# Substitutions in an antibody Fv against FbpA

The starting design was an antibody Fv modelled against Fur-regulated basic protein FbpA from Bacillales. None of these binders was made or tested, so every structure and binding effect is a computed prediction.

Target sequence: MYKLTNAQQLLLFQLSKPYHDGEKHHPKDAYNTRTVESLVKLKLIEEYHYNRFLHGAIRLTDEGKRTLMDL

Starting design: VH: QVQLQESGPGLVKPSETLSLTCTVSGYSIGGVGAWGWIRQPPGKGLEWIGSILSPDDALYNPSLKTRVTISVDTSKNQFSLKLSSVTAADTAVYYCARARFEFDSRDELIPARFAIWGQGTMVTVSS VL: QSALTQPPSASGSPGQSVTISCTGTSSNIGYYDYVSWYQQHPGKAPKLMIYEVSKRPSGVPDRFSGSKSGNTASLTVSGLQAEDEADYYCSSVDSSNNIVFGGGTKLTVL

In silico complex, binder last:
């Protein structure tokens, strides 16, 4: 059971949707670094390689999805 | 703790627009959440009217969709219901509620259940 | 003409168990596992008792339980108490992502 900041909750919600029309992958660089790092540490999001993004992409983990449903 | 309170006129004339506001306290409506309206005619069951996830992302009961609008005012921490062209059939207790999410078949969030309810407000459509 | 069919009434004596059914179709109860049950006392707002077929929100006693088989969901209230006397509504999310409710069941504790 996580007590998340509004910024953390908003990032989880944003990752539940495509980044924009024509691009489902979310660039890590598009989001606040501290928020990204905190959610990765909590294992609610994960980083992965995507060749179109210089510093990688991020997505929800299964626990991140469960966390959204419990908000 | 989160609390919801409905407000608006209790009496609306036929053919006019029913307009209700839900004031949210203990939670910022600009944060993550989905917000819904449900109604209950006297002595009858519950009917989902619609839910809103963001200003551009609302779902409406198909039977009401042509007459209903749900909107959010983050500056007032409120969301609202407008139901146009009312008749006696629209007489009911109207509830606002905070919804919880599930994932649909496309792996997108949808509001699926109502965890926190307002106390309800009676709206009578007088002919 | 509710999308989900519930018996209009149910009854049991204190300490007994009662099961309330909620029957839909493959397009609603049978489509997702997003079945919820709400308790409503007279003059009060509904209260969420069960979600995702069988999960209980914090603060709901474990004598309230839910299940689903095919297109029928069930709420079981065991160890009946006087305060369980209320109306009970099922709901689900259908294949178009609409929320639909049952017609309600008046539970009487004898």
């Amino acid at each position: 059971m996580y007590k998340l900041t509004n910024a953390q909750q908003l990032l989880l919600f944003q990752l539940s949707k495509p980044y924009h029309d024509g691009e489902k992958h979310h660039p890590k660089d598009a989001y606040n670094t501290r928020t990204v790092e905190s959610l990765v540490k909590l294992k609610l999001i994960e980083e992965y390689h995507y060749n179109r993004f210089l510093h990688g992409a991020i997505r929800l983990t299964d626990e991140g999805k469960r966390t959204l449903m419990d908000l | 703790q989160v609390q919801l309170q409905e407000s608006g006129p209790g009496l609306v004339k036929p053919s006019e627009t029913l307009s209700l506001t839900c004031t949210v306290s203990g939670y910022s409506i600009g944060g993550v959440g989905a917000w819904g309206w449900i109604r209950q005619p006297p002595g009858k069951g519950l009917e989902w009217i619609g839910s809103i996830l963001s200003p551009d992302d609302a779902l409406y009961n198909p039977s009401l969709k042509t007459r209903v609008t749900i909107s959010v005012d983050t500056s007032k921490n409120q969301f609202s219901l407008k139901l146009s062209s009312v008749t006696a059939a629209d007489t009911a207790v109207y509830y606002c509620a905070r919804a919880r999410f599930e994932f649909d078949s496309r792996d997108e969030l949808i509001p699926a259940r109502f965890a926190i309810w307002g106390q309800g407000t009676m709206v009578t459509v007088s002919s | 003409q509710s999308a989900l069919t519930q018996p209009p009434s149910a009854s049991g004596s204190p300490g007994q168990s009662v099961t309330i059914s909620c029957t839909g179709t493959s397009s609603n109860i049978g489509y997702y596992d997003y079945v919820s049950w709400y308790q409503q006392h007279p003059g009060k707002a509904p209260k969420l008792m069960i979600y995702e077929v069988s999960k209980r929100p914090s603060g709901v006693p474990d004598r309230f339980s839910g299940s689903k088989s095919g297109n029928t969901a069930s709420l079981t209230v065991s160890g009946l108490q006087a305060e369980d006397e209320a109306d009970y509504y099922c709901s689900s999310v259908d294949s178009s992502n609409n929320i639909v409710f049952g017609g309600g069941t008046k539970l009487t504790v004898l």

Binder residues are marked HC (heavy chain) or LC (light chain), and numbering is sequential along each chain.

The Fv sat on a largely helical surface formed by both ends of the target's sequence. In CDR-H1, HC Val32 rested against target Gln9, Phe13 and the C-terminal Leu71. In CDR-H3, HC Phe103 lay against target Lys65 and Met69, and HC Leu109 against target Phe13 and Ser16. HC Arg100 and HC Arg113 hydrogen-bonded to the target backbone at Leu71 and Met69, respectively. Salt bridges joined HC Asp107 to target Lys65 and LC Glu52 to target Arg66, which also had the like-charged LC Lys55 nearby.

Each variant was built on and compared with the best design so far, called the reference.

1. HC Arg100Lys with LC Ile99Trp was neutral for predicted binding. The arginine had touched target Leu71 and bonded to its backbone, whereas the lysine bonded to the backbone of target Asp70. Hydrogen bonds also appeared from HC Gly31, Val32 and Arg98 to target Asn6, Gln9 and Leu71, respectively, without net benefit. LC position 99, in CDR-L3, made no consistent contact in either form. Neither substitution was kept.

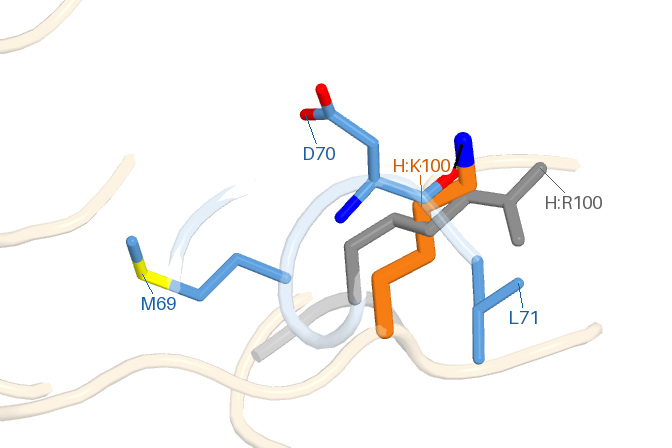
HC Arg100Lys, with the old side chain gray, the new one orange, and target Met69, Asp70 and Leu71 blue. The close-ups each come from a single predicted structure, whose polar contacts are dashed; the text follows the consensus of the predictions, so the two can differ.

2. HC Tyr27Asn with HC Arg98Phe seemed to hurt modelled binding. The CDR-H1 tyrosine had grazed target Gln9, and the CDR-H3 arginine target Leu71. The variant could not be placed reliably on the target, and such light contacts did not explain the decline. The reference stood.

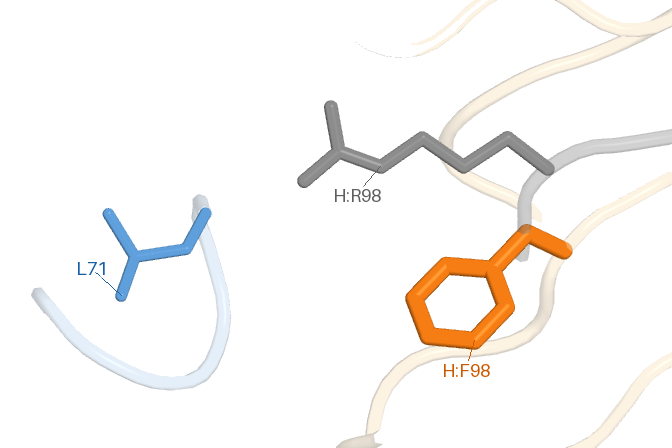
HC Arg98Phe beside target Leu71.

3. HC Val32Pro weakened predicted binding. Valine had fitted against target Gln9, Phe13 and Leu71, but with proline no dependable binding arrangement emerged. Proline restricts the backbone, which may have suited CDR-H1 poorly in these surroundings. Valine stayed.

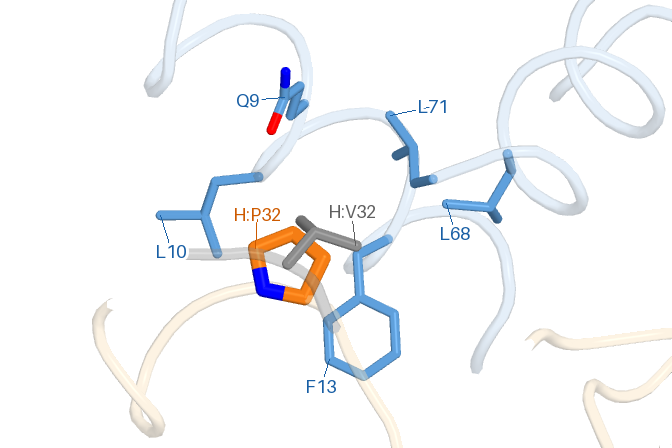
HC Val32Pro with target Gln9, Leu10, Phe13, Leu68 and Leu71.

4. The variant carrying HC Arg100Lys and HC Phe101Val performed better than the reference in the predictions and replaced it. At HC position 100, the backbone hydrogen bond moved from target Leu71 to Asp70, and the lysine lay against both. HC Phe101 had brushed target Phe13, Leu68 and Met69; valine brushed only the latter two. HC Val32 gained contact with target Leu68, HC Glu102 with target Met69, and HC Phe103 with target Ser16. A smaller side chain may have let the loops settle closer, although neither substitution was tried alone.

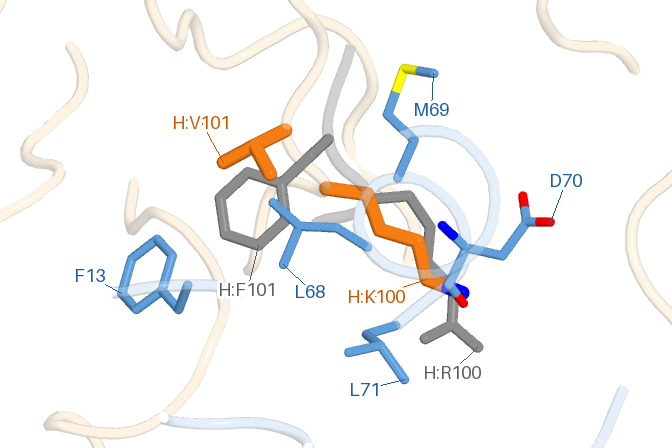
HC Arg100Lys and HC Phe101Val with target Phe13 and Leu68 through Leu71.

5. For HC Gly33Tyr with HC Phe103Glu, predicted binding went sharply downward. HC Gly33, in CDR-H1, had skimmed target Phe13, while the HC Phe103 ring had covered target Ser16, Lys65, Leu68 and Met69. No trustworthy complex was obtained. A carboxylate probably suited those greasy side chains poorly, but the tyrosine could also have caused crowding. Both were discarded.

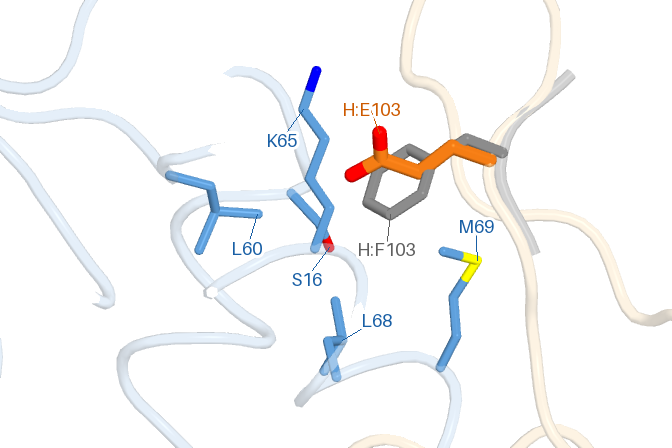
HC Phe103Glu, overlaid on the earlier design's pose, with target Ser16, Leu60, Lys65, Leu68 and Met69.

6. HC Gly31Asp with HC Arg113Ala lost by a wide margin in computed binding. The CDR-H1 glycine had only grazed target Phe13, but the arginine had bonded to the backbone of target Met69 and formed a salt bridge with target Asp70. The variant's placement was uncertain. Losing those polar links was a plausible cause, though the added aspartate may have contributed. The reference was unchanged.

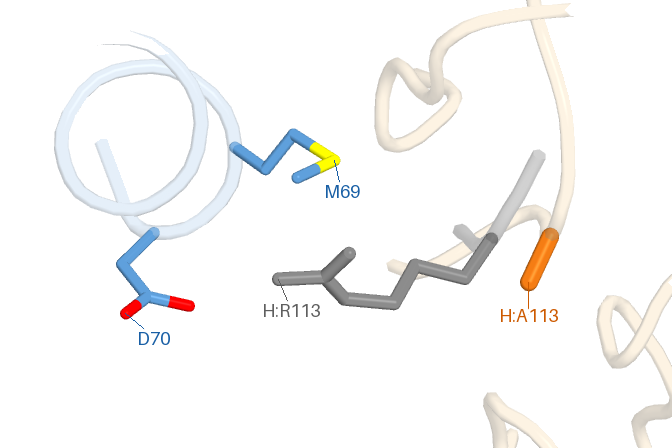
HC Arg113Ala beside target Met69 and Asp70.

7. HC Val32Pro, now alongside HC Lys100 and Val101, appeared to help predicted binding and entered the reference. Proline kept valine's contacts with target Gln9, Phe13, Leu68 and Leu71, and HC Val101 settled against target Leu68. The same substitution had been unfavorable in variant 3, so its effect depended on the CDR-H3 sequence. Perhaps a stiffer CDR-H1 paid off only once the neighboring loop had changed.

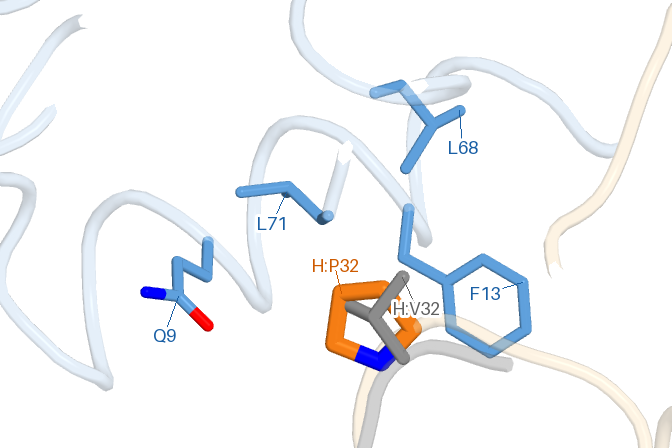
HC Val32Pro with target Gln9, Phe13, Leu68 and Leu71.

8. HC Glu108Arg had no appreciable effect on predicted binding. Neither side chain engaged the target consistently from this CDR-H3 position, which probably explained why even a charge reversal was tolerated. Glutamate was retained.

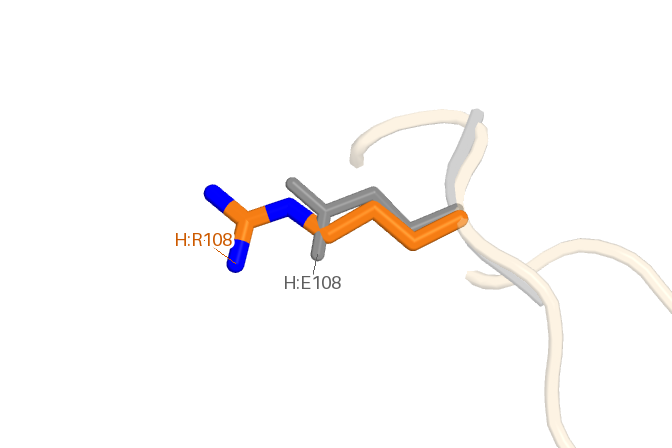
HC Glu108Arg, with no target residue near enough to draw.

9. The variant with HC Arg98Pro and LC Tyr51Trp was predicted to perform far worse than the reference. HC Arg98 had been bonding to the backbone of target Leu71, while the framework residue LC Tyr51 lightly touched target Asp70. The new complex could not be modelled with confidence. Proline could not donate that hydrogen bond and might have distorted the base of CDR-H3, though the larger tryptophan was also a suspect. Neither was kept.

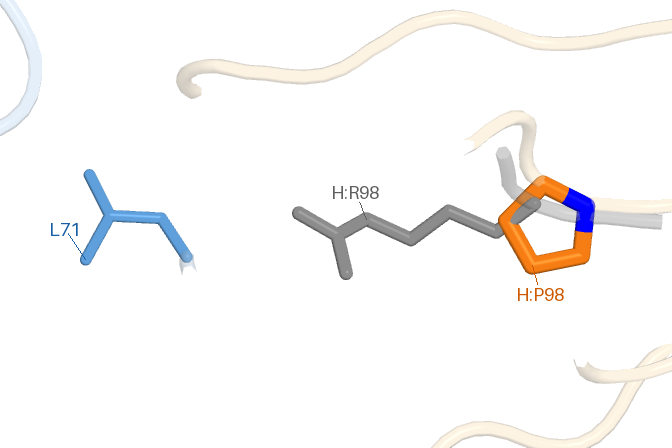
HC Arg98Pro beside target Leu71.

10. With HC Glu102Gly, predicted binding moved sharply upward, giving a new reference. Glutamate had leaned on target Met69, which glycine scarcely reached. However, HC Phe103 now extended to target Leu60, and LC Tyr34 met target Met69. Removing the side chain, or freeing the backbone, may have let these aromatic rings seat better. That apparently outweighed HC Lys100 losing its packing against target Asp70 and LC Glu52 approaching that same negative charge.

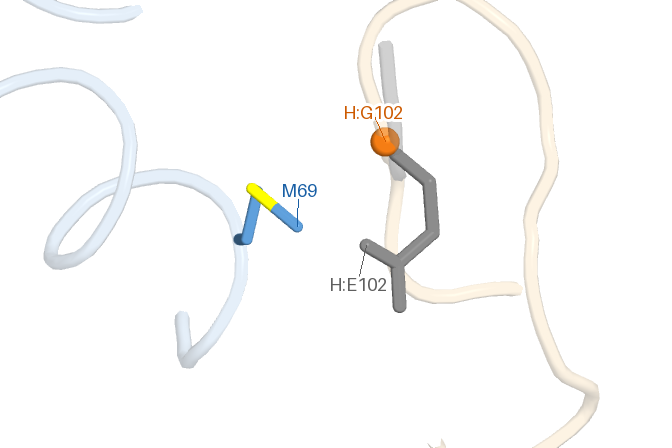
HC Glu102Gly beside target Met69.

11. LC Tyr34Phe came out neutral for modelled binding. Either ring at this CDR-L1 position lay against target Met69, suggesting that the hydroxyl added little. Tyrosine remained.

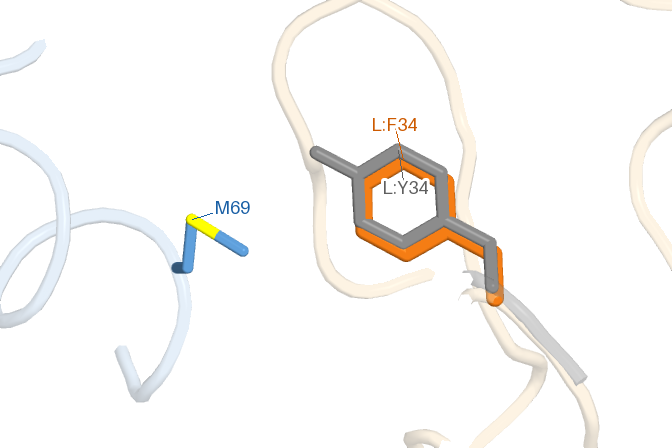
LC Tyr34Phe beside target Met69.

12. HC Arg106Tyr seemed not to matter for predicted binding. This CDR-H3 position had no lasting target contact before or after, so there was probably little to gain or lose. The reference kept arginine.

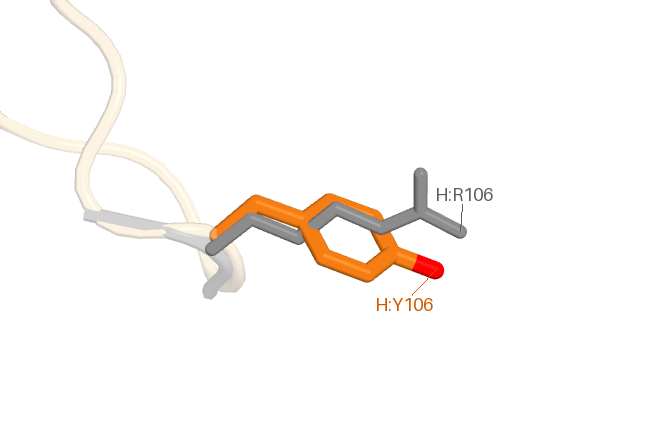
HC Arg106Tyr, with no target residue within drawing range.

13. HC Gly33Leu with HC Arg113Lys greatly weakened computed binding and was dropped. Where glycine had skimmed target Phe13, leucine pressed against target Leu71, and the HC Lys100 hydrogen bond shifted from the backbone of target Asp70 to that of Leu71. HC Lys113 only brushed target Met69. Arginine's backbone bond there and its salt bridge to target Asp70 were gone, as was its proximity to the like-charged target Arg66. Positive charge alone may not have replaced arginine's reach and hydrogen-bonding geometry, though the leucine could have shared the blame.

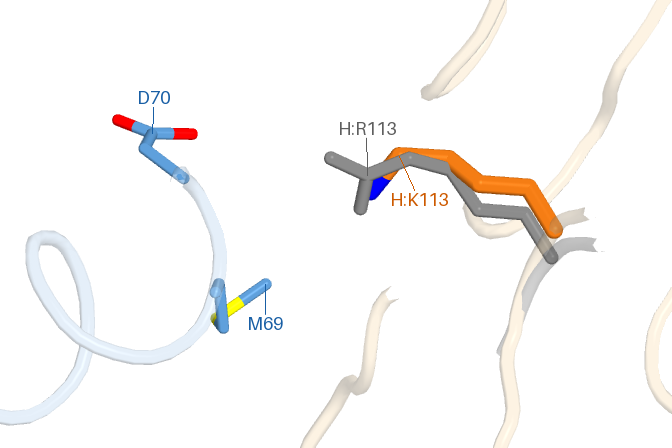
HC Arg113Lys with target Met69 and Asp70.

14. The HC Val101Asp variant fared far worse than the reference in the predictions. Valine had nestled against target Leu68, and with aspartate no convincing placement was found. Burying a charge beside a leucine would be expected to carry a steep desolvation cost. Valine was retained.

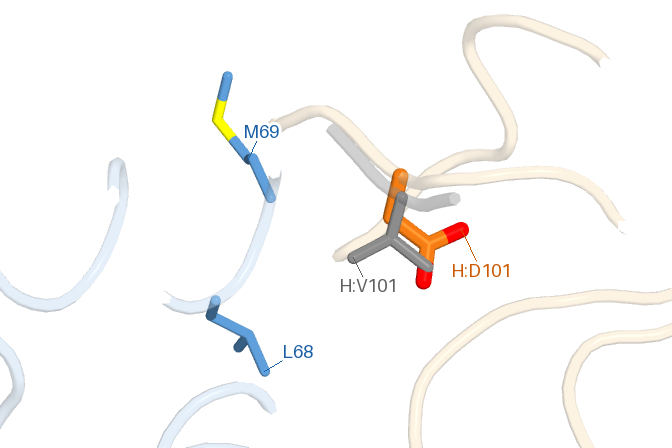
HC Val101Asp with target Leu68 and Met69.

15. For HC Pro32Trp, the direction of predicted binding was steeply downward. Tryptophan touched the same target residues as proline and added a hydrogen bond from its backbone to target Gln9. HC Tyr27 also bonded to target Gln9, and HC Leu53 and Ser54 reached target Phe13. However, HC Arg98 lost its bond to target Leu71, and HC Val101 and Phe103 both left target Leu68. The bulky ring may have pried CDR-H3 away, trading valuable contacts for lesser ones. Proline stayed.

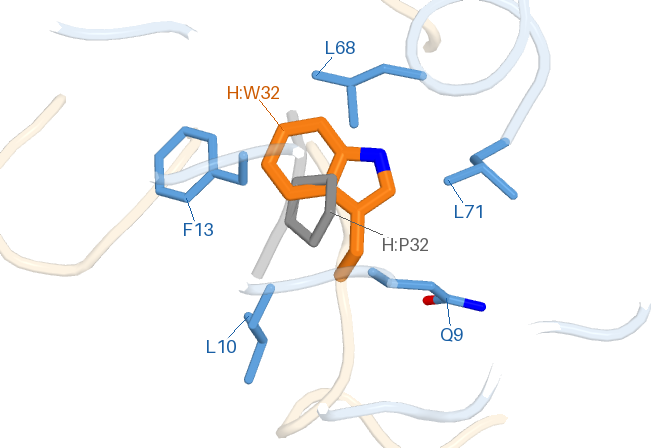
HC Pro32Trp with target Gln9, Leu10, Phe13, Leu68 and Leu71.

The best design overall was variant 10, carrying HC Val32Pro, Arg100Lys, Phe101Val and Glu102Gly. It was predicted to bind far better than the starting design, and its interface was modelled with confidence.

Final design: VH: QVQLQESGPGLVKPSETLSLTCTVSGYSIGGPGAWGWIRQPPGKGLEWIGSILSPDDALYNPSLKTRVTISVDTSKNQFSLKLSSVTAADTAVYYCARAKVGFDSRDELIPARFAIWGQGTMVTVSS VL: QSALTQPPSASGSPGQSVTISCTGTSSNIGYYDYVSWYQQHPGKAPKLMIYEVSKRPSGVPDRFSGSKSGNTASLTVSGLQAEDEADYYCSSVDSSNNIVFGGGTKLTVL

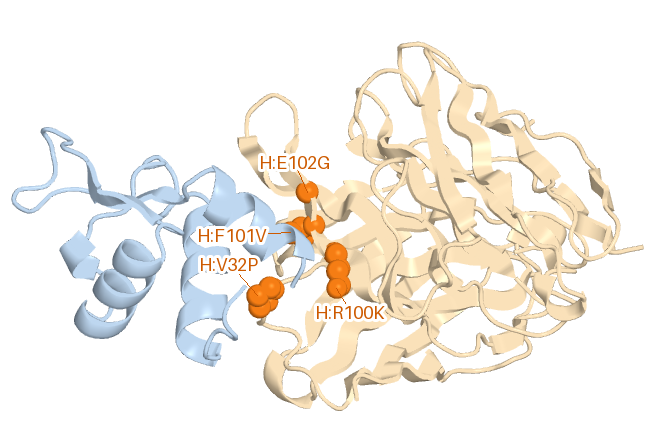
The final complex, with the target pale blue, the binder pale orange, and side chains that differ from the start as orange spheres.

On this target, the predictions favored close hydrophobic packing around target Phe13, Leu68, Met69 and Leu71. That meant compact nonpolar residues at HC positions 32 and 101, with proline at 32 helping only after the changes at 100 and 101. They also favored glycine at HC 102, beside the aromatic HC Phe103. HC Leu109 and a ring at LC 34, either tyrosine or phenylalanine, completed the packing.

Around that patch, the favored design used HC Arg98, Lys100 and Arg113 to hydrogen-bond to the target's C-terminal backbone. HC Arg113 also paired with target Asp70, while the acidic HC Asp107 and LC Glu52, neither of which was varied, paired with target Lys65 and Arg66.

The predictions argued most directly against tryptophan's bulk at HC 32 and a negative charge at HC 101. Paired substitutions suggested, less certainly, preserving HC Gly33, Arg98, Phe103 and Arg113. Changes at positions without consistent target contact, such as HC 106 and 108, offered no predicted gain.